# Reading a nanobody interface on PhnH

PhnH is a protein of the phosphonate C-P lyase system in Pseudomonadota. The site considered here runs along a helix near its N-terminus and extends onto neighbouring strands and loops.

Target sequence: MSEVTDQDLQAWGPQRQQGVFRQLMRAFSFPGRIETLAGDAALTQTLATLVDSEVTLADPQQLIDALTRQRLQTRMAGAERAQFIVADGGLPPAFEPSLGTLESPELGATILLQVAKLGEGAAWQLSGPGIAASQSLAIAGLDPAWIARRRCWNEGFPLGVDLILIDRSRVLALPRTTSITPVTRITAQGEQ

Starting nanobody (VHH): QVQLQESGGGLVQAGGSLRLSCAASGNVFGIVFMGWYRQAPGKEREFVASILMYKMKNYADSVKGRFTISRDNAKNTVYLQMNSLKPEDTAVYYCAVPLMGEEPTGDEDYYWGQGTQVTVSS

In silico complex, binder last:
Amino acid sequence: MSEVTDQDLQAWGPQRQQGVFRQLMRAFSFPGRIETLAGDAALTQTLATLVDSEVTLADPQQLIDALTRQRLQTRMAGAERAQFIVADGGLPPAFEPSLGTLESPELGATILLQVAKLGEGAAWQLSGPGIAASQSLAIAGLDPAWIARRRCWNEGFPLGVDLILIDRSRVLALPRTTSITPVTRITAQGEQ
Amino acid sequence: QVQLQESGGGLVQAGGSLRLSCAASGNVFGIVFMGWYRQAPGKEREFVASILMYKMKNYADSVKGRFTISRDNAKNTVYLQMNSLKPEDTAVYYCAVPLMGEEPTGDEDYYWGQGTQVTVSS
């Protein structure tokens, strides 16, 4: 049923990678904006676009299948040192990522969090660069400890981590500059 | 607002190398993307290279393997190392960042530098 040939090979095609890179640029420029990738292999396409032999990757929960890991040709590292980390967003964080340094804040990890579904579930309020006033975002299958720990990791700007949330076919980004708070319920008159 | 300042252009013989710099200043918090573009006389501006989140790189097919985008330790400065230069690389090179809060759909959706001339003689 599931074939690993054509869809997996398309993730490494130059035209596909350039398209996904453009979608990631939009996602990072407009945090919380959901980008829909082709097909239903959003994690593989994101990895194929961002990760190669010049970067390090951690996959502490073995979310990446062996063929994909081989094709990435990246160096594996522990989660505390890796530039990119893949993690199950439905479980609480179980590692302390690199936050970078003042002279090299880019060494702060980019964490690819798998979630059940973007656009449904618990609601969050976003604000910061790339967001006009504030924006609502719903996420299903995200343990809220990720948001709490992210706030701690990002307290010492420009140090911190950046998140890419990924479901089956879609992605969005939460750069370290984005403020995230739970949605506060409003009265029945202002309830939407 | 963001200000961008390009430098490093000049005249070079074919096969030579140049390094361009782009320094960003002003309201630079939240800048996640910096790109290099070029415009030859009588042609439209075209994409050359970009860096997302200071570490994720993308290149136009015409420059892959010859050009390298990088970031140094100085904040908000990116470089374009241009090797094996050809006469068709002759252009004004511009650094750009997207405007905040708007989807990039054209030149008016970016902050642009004033450009630096690169001339490659045969």
């Amino acid at each position: 049923m599931s074939e690993v040939t054509d869809q997996d090979l398309q993730a490494w095609g130059p035209q596909r990678q350039q398209g996904v890179f453009r979608q990631l640029m939009r996602a990072f420029s407009f945090p919380g904006r959901i980008e829909t990738l082709a097909g239903d292999a959003a994690l593989t396409q994101t990895l194929a676009t961002l990760v190669d032999s010049e970067v390090t990757l951690a996959d502490p929960q073995q979310l990446i299948d062996a063929l994909t890991r081989q094709r990435l040709q990246t160096r594996m590292a522990g989660a505390e040192r890796a530039q990119f980390i893949v993690a199950d967003g439905g479980l609480p964080p179980a590692f302390e990522p690199s936050l970078g340094t003042l002279e090299s804040p880019e060494l702060g990890a980019t964490i690819l969090l798998q979630v059940a579904k973007l656009g449904e579930g618990a609601a969050w309020q976003l604000s910061g660069p790339g967001i006009a006033a504030s924006q609502s975002l719903a996420i299903a299958g995200l343990d809220p400890a990720w948001i709490a720990r992210r706030r701690c990791w990002n307290e010492g700007f420009p140090l911190g981590v950046d998140l890419i949330l990924i479901d089956r076919s879609r992605v969005l980004a939460l750069p370290r500059t984005t403020s995230i708070t739970p949605v506060t319920r409003i009265t029945a008159q202002g309830e939407q | 607002q963001v200000q961008l300042q390009e430098s490093g252009g000049g005249l070079v013989q074919a096969g030579g190398s140049l390094r361009l710099s782009c320094a960003a200043s002003g309201n630079v918090f939240g800048i996640v993307f910096m790109g290099w573009y070029r415009q030859a006389p009588g042609k439209e501006r075209e994409f050359v290279a970009s860096i997302l989140m200071y570490k994720m790189k993308n290149y136009a097919d015409s420059v892959k393997g010859r050009f390298t985008i990088s970031r140094d330790n100085a904040k908000n400065t990116v470089y374009l190392q241009m090797n094996s230069l050809k006469p068709e690389d002759t252009a004004v090179y511009y650094c750009a960042v997207p405007l905040m809060g708007e989807e990039p759909t054209g030149d008016e959706d970016y902050y642009w530098g004033q450009g630096t001339q690169v001339t490659v003689s045969s």

Every structure and binding outcome here is computed, and nothing is measured. Numbering is sequential along each chain and follows no antibody scheme. Each trial mutates the baseline, the best design so far. Mutated residues belong to the binder, and the residues they touch belong to the target.

## Along the target's helix

Problem 1. Asn58 in CDR2 rests on Phe21, and Pro104 in CDR3 on Phe30. What happens to predicted binding with Asn58Leu and Pro104Val?

Solution. It probably improves greatly, and this variant becomes the baseline. Leu58 covers Gln17, Gln18 and Phe21, while Val104 lies against Met25 and makes a backbone hydrogen bond to Arg26. Broader nonpolar contact along the helix likely helps, though the credit cannot be divided.

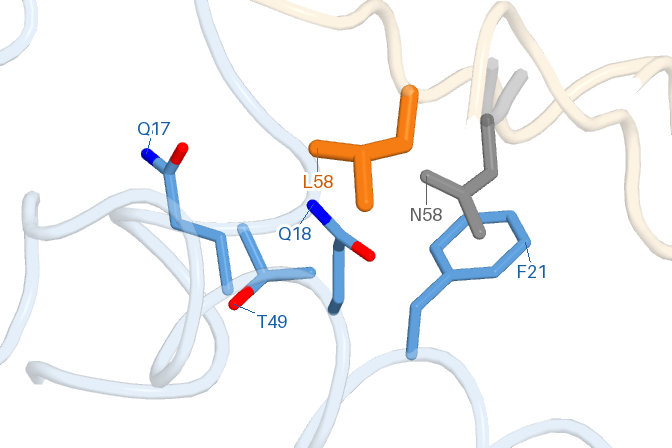
Asn58Leu beside Gln17, Gln18 and Phe21, with the old side chain gray, the new one orange and target residues blue. Only one of the repeated predictions is pictured each time, with dashes for its possible hydrogen bonds; some don't hold up in repeat predictions, and the text doesn't count them.

Problem 2. Phe33 in CDR1 touches Phe21 and Met25. Lys55 in CDR2 contacts Phe84 and Glu106 and hydrogen-bonds to Thr110 and the backbones of Gln83 and Gly108. Is Phe33Tyr with Lys55Ser predicted to be better, worse or tied?

Solution. Better, and both mutations carry forward. Tyr33 keeps the same partners, Ser55 only grazes Glu106, and binder Tyr54 gains Arg176. Lysine's hydrogen bonds appear dispensable, but the contacts do not readily explain the gain.

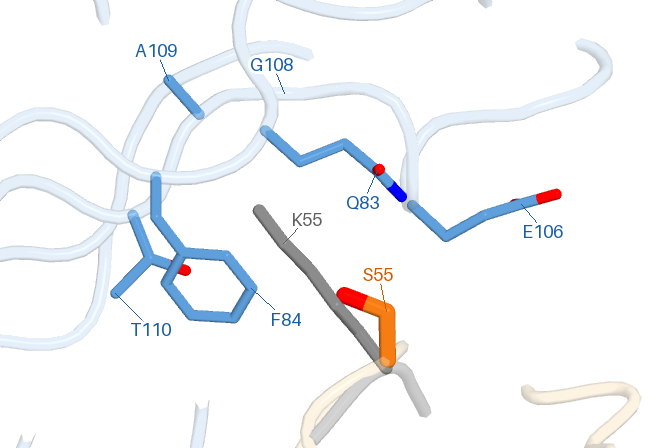
Lys55Ser near Gln83, Phe84, Glu106, Gly108 and Thr110.

Problem 3. Phe29 in CDR1 leans on Pro129, and Leu58 on Gln17, Gln18 and Phe21. Do Phe29Asp and Leu58Asp improve the modelled fit?

Solution. No, predicted binding worsens sharply. Asp29 finds no stable partner, and Asp58 retains only Phe21. Short, charged side chains probably make poor replacements for nonpolar packing at one or both positions.

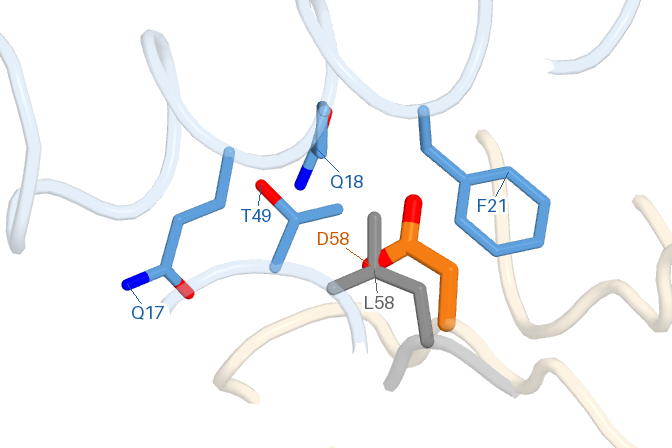
Leu58Asp beside Gln17, Gln18 and Phe21.

Problem 4. Met53 in CDR2 contacts Phe28, and Val104 contacts Met25. How would you sum up the predicted effect of Met53Gly with Val104Leu?

Solution. A steep decline. Leu104 reaches Met25, Arg26 and Phe30, but Gly53 has no lasting contact. Uncovering Phe28 and loosening CDR2 is a plausible cause, although the larger leucine may contribute.

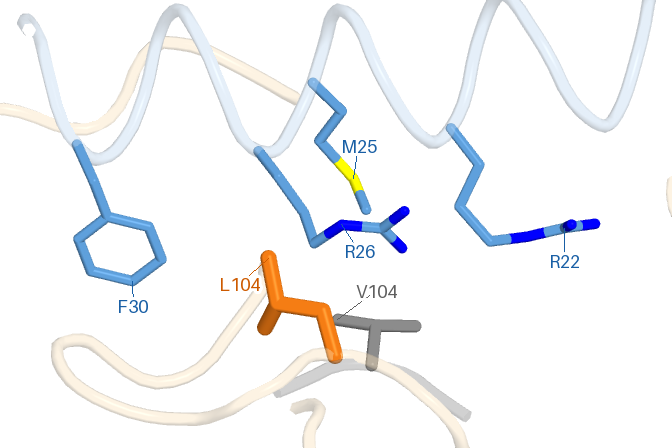
Val104Leu among Met25, Arg26 and Phe30.

Problem 5. Leu58 still spans Gln17, Gln18 and Phe21. What happens to predicted binding with Leu58Glu alone?

Solution. It probably deteriorates. Glu58 keeps only Phe21, and binder Phe47 loses Gln18. This single mutation suggests that the patch prefers a nonpolar side chain to a carboxylate, which is costly to take out of water.

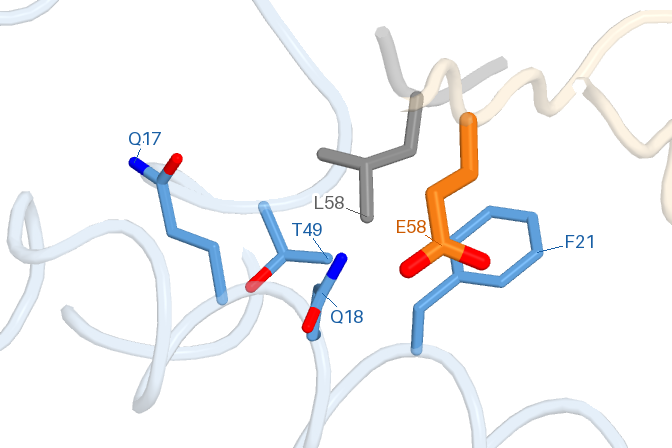
Leu58Glu beside Gln17, Gln18 and Phe21.

## Around target Met25, Phe28 and Glu106

Problem 6. Val32 in CDR1 touches Phe28 and Ser29, while Tyr54 in CDR2 touches Glu106 and Arg176. Which tag fits the prediction for Val32Asn with Tyr54Ser: better, worse or tie?

Solution. Worse, by a wide margin. No reliable bound arrangement emerges, so new contacts cannot be read. An amide may suit Phe28 poorly, and serine offers little packing surface, but neither mutation is isolated.

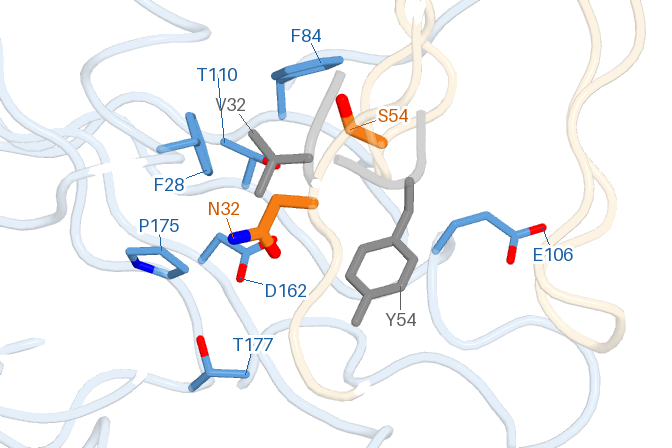
Val32Asn and Tyr54Ser with target residues including Phe28, Phe84 and Glu106.

Problem 7. Ser50 in CDR2 just brushes Phe21, and Tyr54 lies on Glu106 and Arg176. Do Ser50Ile and Tyr54Ile improve modelled complementarity?

Solution. No, binding is expected to worsen. Ile50 gains Phe21 and Met25, and Ile54 touches Pro105 and Glu106. However, binder Tyr33 loses Phe21, and binder Pro98 and Val104 lose Met25. Ile50 may be displacing neighbours from a surface they already cover.

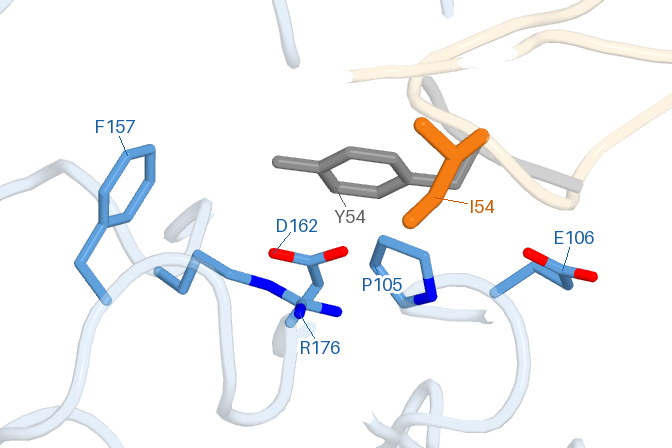
Tyr54Ile near Pro105, Glu106 and Arg176.

Problem 8. Pro98 in CDR3 sits against Met25. What is the predicted consequence of Pro98Leu?

Solution. Improvement, and the baseline takes on Leu98. The leucine hardly meets Met25, but binder Met100 gains Pro129, and binder Gly101 forms backbone hydrogen bonds with Ser29. The benefit is likely indirect: removing proline's constraint may let CDR3 settle against the target.

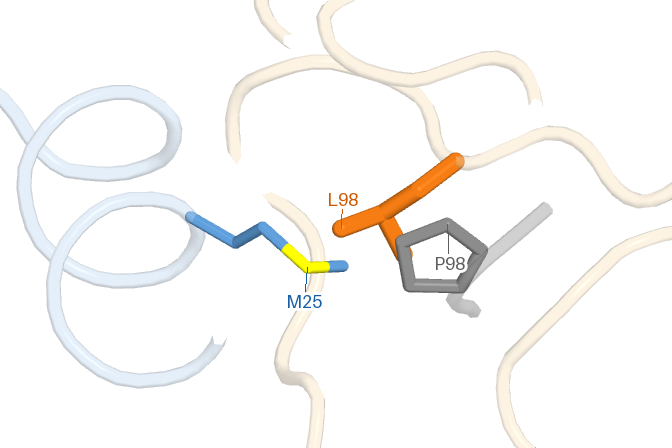
Pro98Leu beside Met25.

Problem 9. Leu52 in CDR2 nestles among Phe21, Leu24, Met25 and Phe28. What happens to predicted binding with Leu52Phe?

Solution. It probably deteriorates severely. Phe52 loses Leu24 and Phe28, binder Leu58 loses both glutamines, and binder Val104 loses Arg26. The ring seems too bulky for this hollow and may lever the binder away.

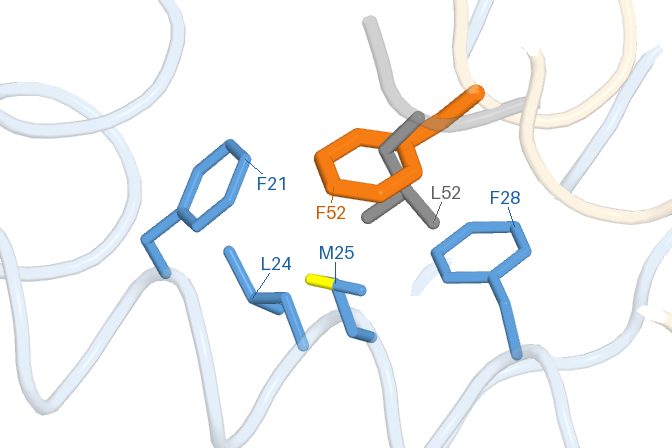
Leu52Phe among Phe21, Leu24, Met25 and Phe28.

## The CDR3 tip and its partner loops

Problem 10. Tyr54 contacts Pro105, Glu106 and Arg176. Glu103 in CDR3 touches Phe30 and forms a salt bridge with Arg33. Is Tyr54Thr with Glu103Lys predicted to be better, worse or tied?

Solution. Worse. Thr54 retains only Glu106, and Lys103 merely skims Phe30, with no salt bridge. Positive charge near Arg33, reduced packing at position 54, or both could be responsible.

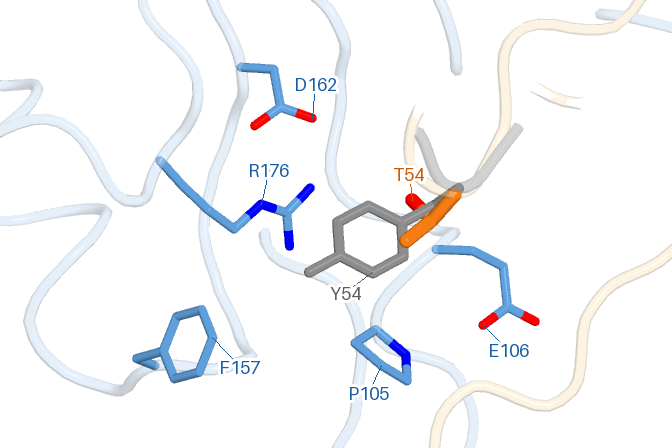
Tyr54Thr near Pro105, Glu106 and Arg176.

Problem 11. Met53 rests on Phe28, and the backbone of Gly101 hydrogen-bonds to Ser29. Do Met53Val and Gly101Leu improve the modelled fit?

Solution. No, predicted binding worsens greatly. Val53 keeps Phe28, and Leu101 meets Phe30 and Gly130, but binder residues 101 and 102 both lose their bonds to Ser29. Glycine may permit a close approach that a side chain blocks, though Val53 could share the blame.

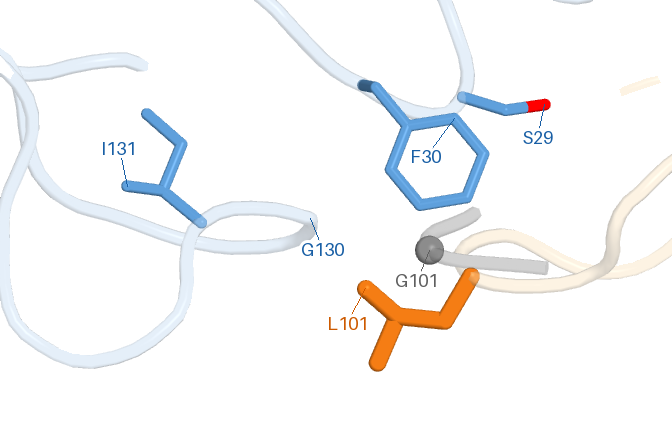
Gly101Leu near Ser29, Phe30 and Gly130.

Problem 12. Lys57 in CDR2 grazes Phe21 and Thr49, and Glu102 in CDR3 makes a backbone hydrogen bond to Ser29. What effect is predicted for Lys57Leu with Glu102Asn?

Solution. Negligible, so the baseline stays. Leu57 remains peripheral, and Asn102 keeps the bond. A main-chain interaction plausibly survives because it depends little on the side chain.

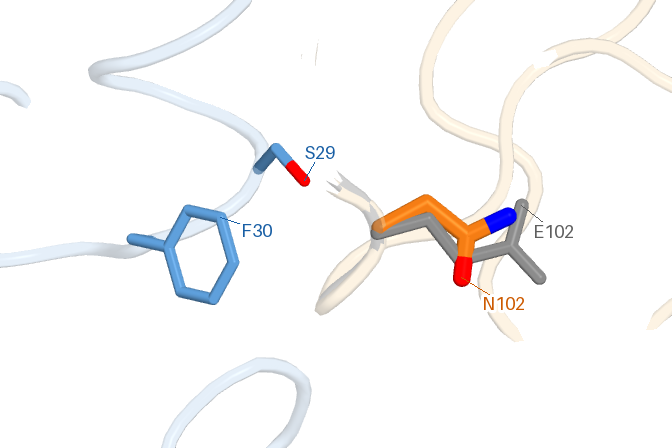
Glu102Asn beside Ser29 and Phe30.

Problem 13. Tyr33 contacts Phe21 and Met25, while Glu103 touches Phe30 and pairs with Arg33. What happens to predicted binding with Tyr33Trp and Glu103Tyr?

Solution. It probably stays level, and neither mutation is kept. Trp33 holds only Met25, and Tyr103 lies against Arg26. The salt bridge therefore looks replaceable, perhaps because the new aromatic packing compensates.

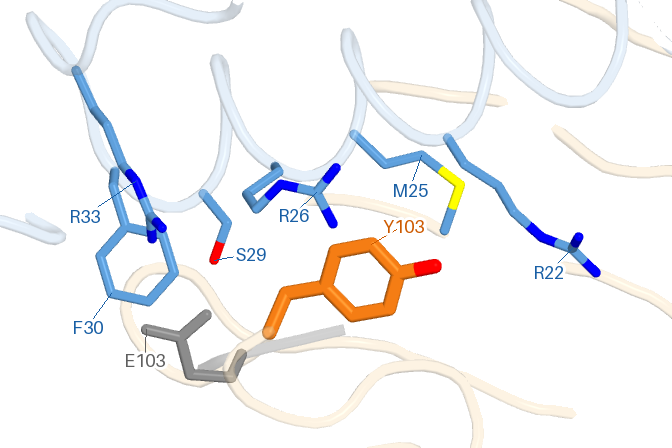
Glu103Tyr near Arg26, Phe30 and Arg33.

## CDR2 and its surroundings

Problem 14. Tyr54 lies on Pro105, Glu106 and Arg176, and Lys57 lightly touches Phe21 and Thr49. Which tag fits the prediction for Tyr54Met with Lys57Thr: better, worse or tie?

Solution. Tie, leaving the baseline in place. Met54 keeps Pro105 and Glu106, and Thr57 stays marginal. Neither the aromatic ring nor its contact with Arg176 seems essential.

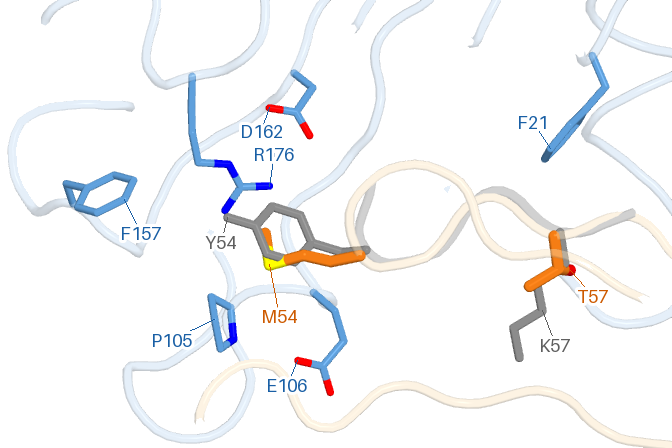
Tyr54Met and Lys57Thr with Phe21, Pro105, Glu106 and Arg176.

Problem 15. Leu58 covers Gln17, Gln18 and Phe21, and Gly101 bonds to Ser29. Do Leu58Gly and Gly101Phe improve modelled complementarity?

Solution. No, binding is expected to worsen markedly. Gly58 scarcely reaches Phe21, and Phe101 only brushes Ser29, Pro129 and Gly130. Binder Lys64 gains a hydrogen bond to Gln17, but CDR3 loses its Ser29 bonds and the Arg33 salt bridge. Lost packing at 58 and crowding at 101 may both count.

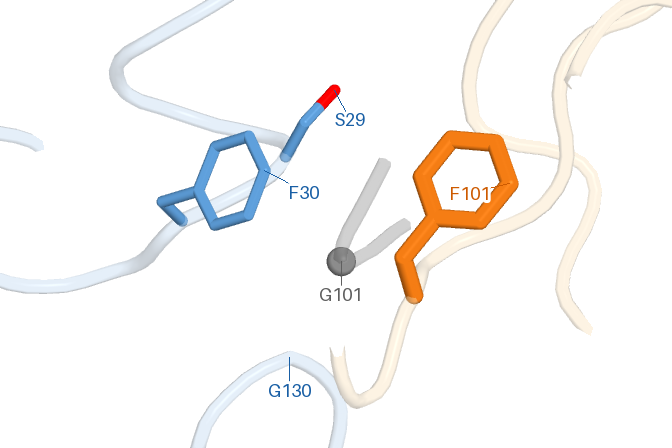
Gly101Phe near Ser29, Phe30 and Gly130.

Problem 16. Tyr54 touches Pro105, Glu106 and Arg176. What effect is predicted for Tyr54Ile alone?

Solution. Negligible, and tyrosine stays. Ile54 holds Pro105 and Glu106, and binder Asp107 gains a salt bridge with Arg22. A sizeable nonpolar side chain apparently suffices. This points to Ser50Ile as the liability in trial 7, although that baseline lacked Leu98.

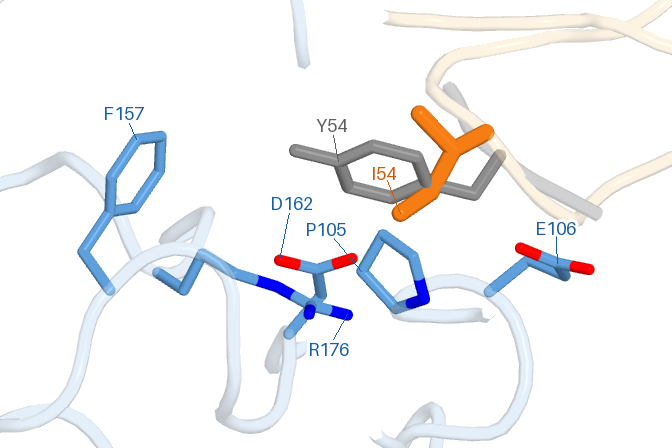
Tyr54Ile near Pro105, Glu106 and Arg176.

Problem 17. Leu52 is surrounded by Phe21, Leu24, Met25 and Phe28. What happens to predicted binding with Leu52Tyr?

Solution. It probably deteriorates drastically, and no dependable complex is modelled. As with phenylalanine, the ring is likely too large, and its hydroxyl may be hard to satisfy among nonpolar residues.

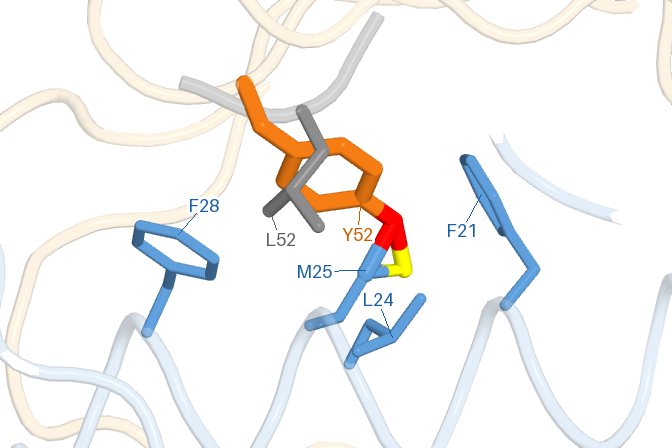
Leu52Tyr among Phe21, Leu24, Met25 and Phe28.

## What this target wants

The best design is the one from trial 8, carrying Phe33Tyr, Lys55Ser, Asn58Leu, Pro98Leu and Pro104Val. It is predicted to bind far better than the start, with a confidently modelled interface.

Final sequence: QVQLQESGGGLVQAGGSLRLSCAASGNVFGIVYMGWYRQAPGKEREFVASILMYSMKLYADSVKGRFTISRDNAKNTVYLQMNSLKPEDTAVYYCAVLLMGEEVTGDEDYYWGQGTQVTVSS

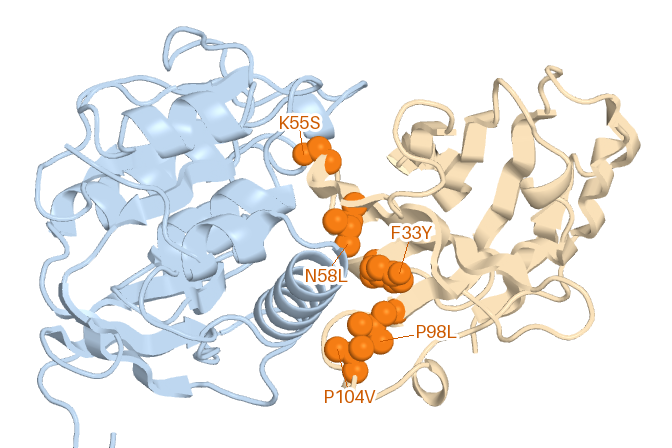
The final complex, with the target pale blue, the binder pale orange and side chains that differ from the start as orange spheres.

The predictions favor closely fitted nonpolar cover for the target's Phe21, Leu24, Met25 and Phe28. Binder Leu52 sits at the centre, flanked by Val32, an aromatic at 33, Met53 and Met56. Leu58 extends the contact to Gln17 and Gln18, and Val104 to Arg26. In CDR3, they favor leucine over proline at 98 and, more tentatively, glycine at 101, whose backbone bonds to target Ser29.

The edges look more forgiving. Binder position 54 accepts tyrosine, methionine or isoleucine, serine serves at 55, and positions 57 and 102 tolerate the replacements tried.

The clearest things to avoid are aromatic rings at binder position 52 and negative charge at 58. Paired mutations also caution against bulk at 50 or 101, small polar residues at 29, 32 or 54, shortening Met53, and lysine at 103 near target Arg33.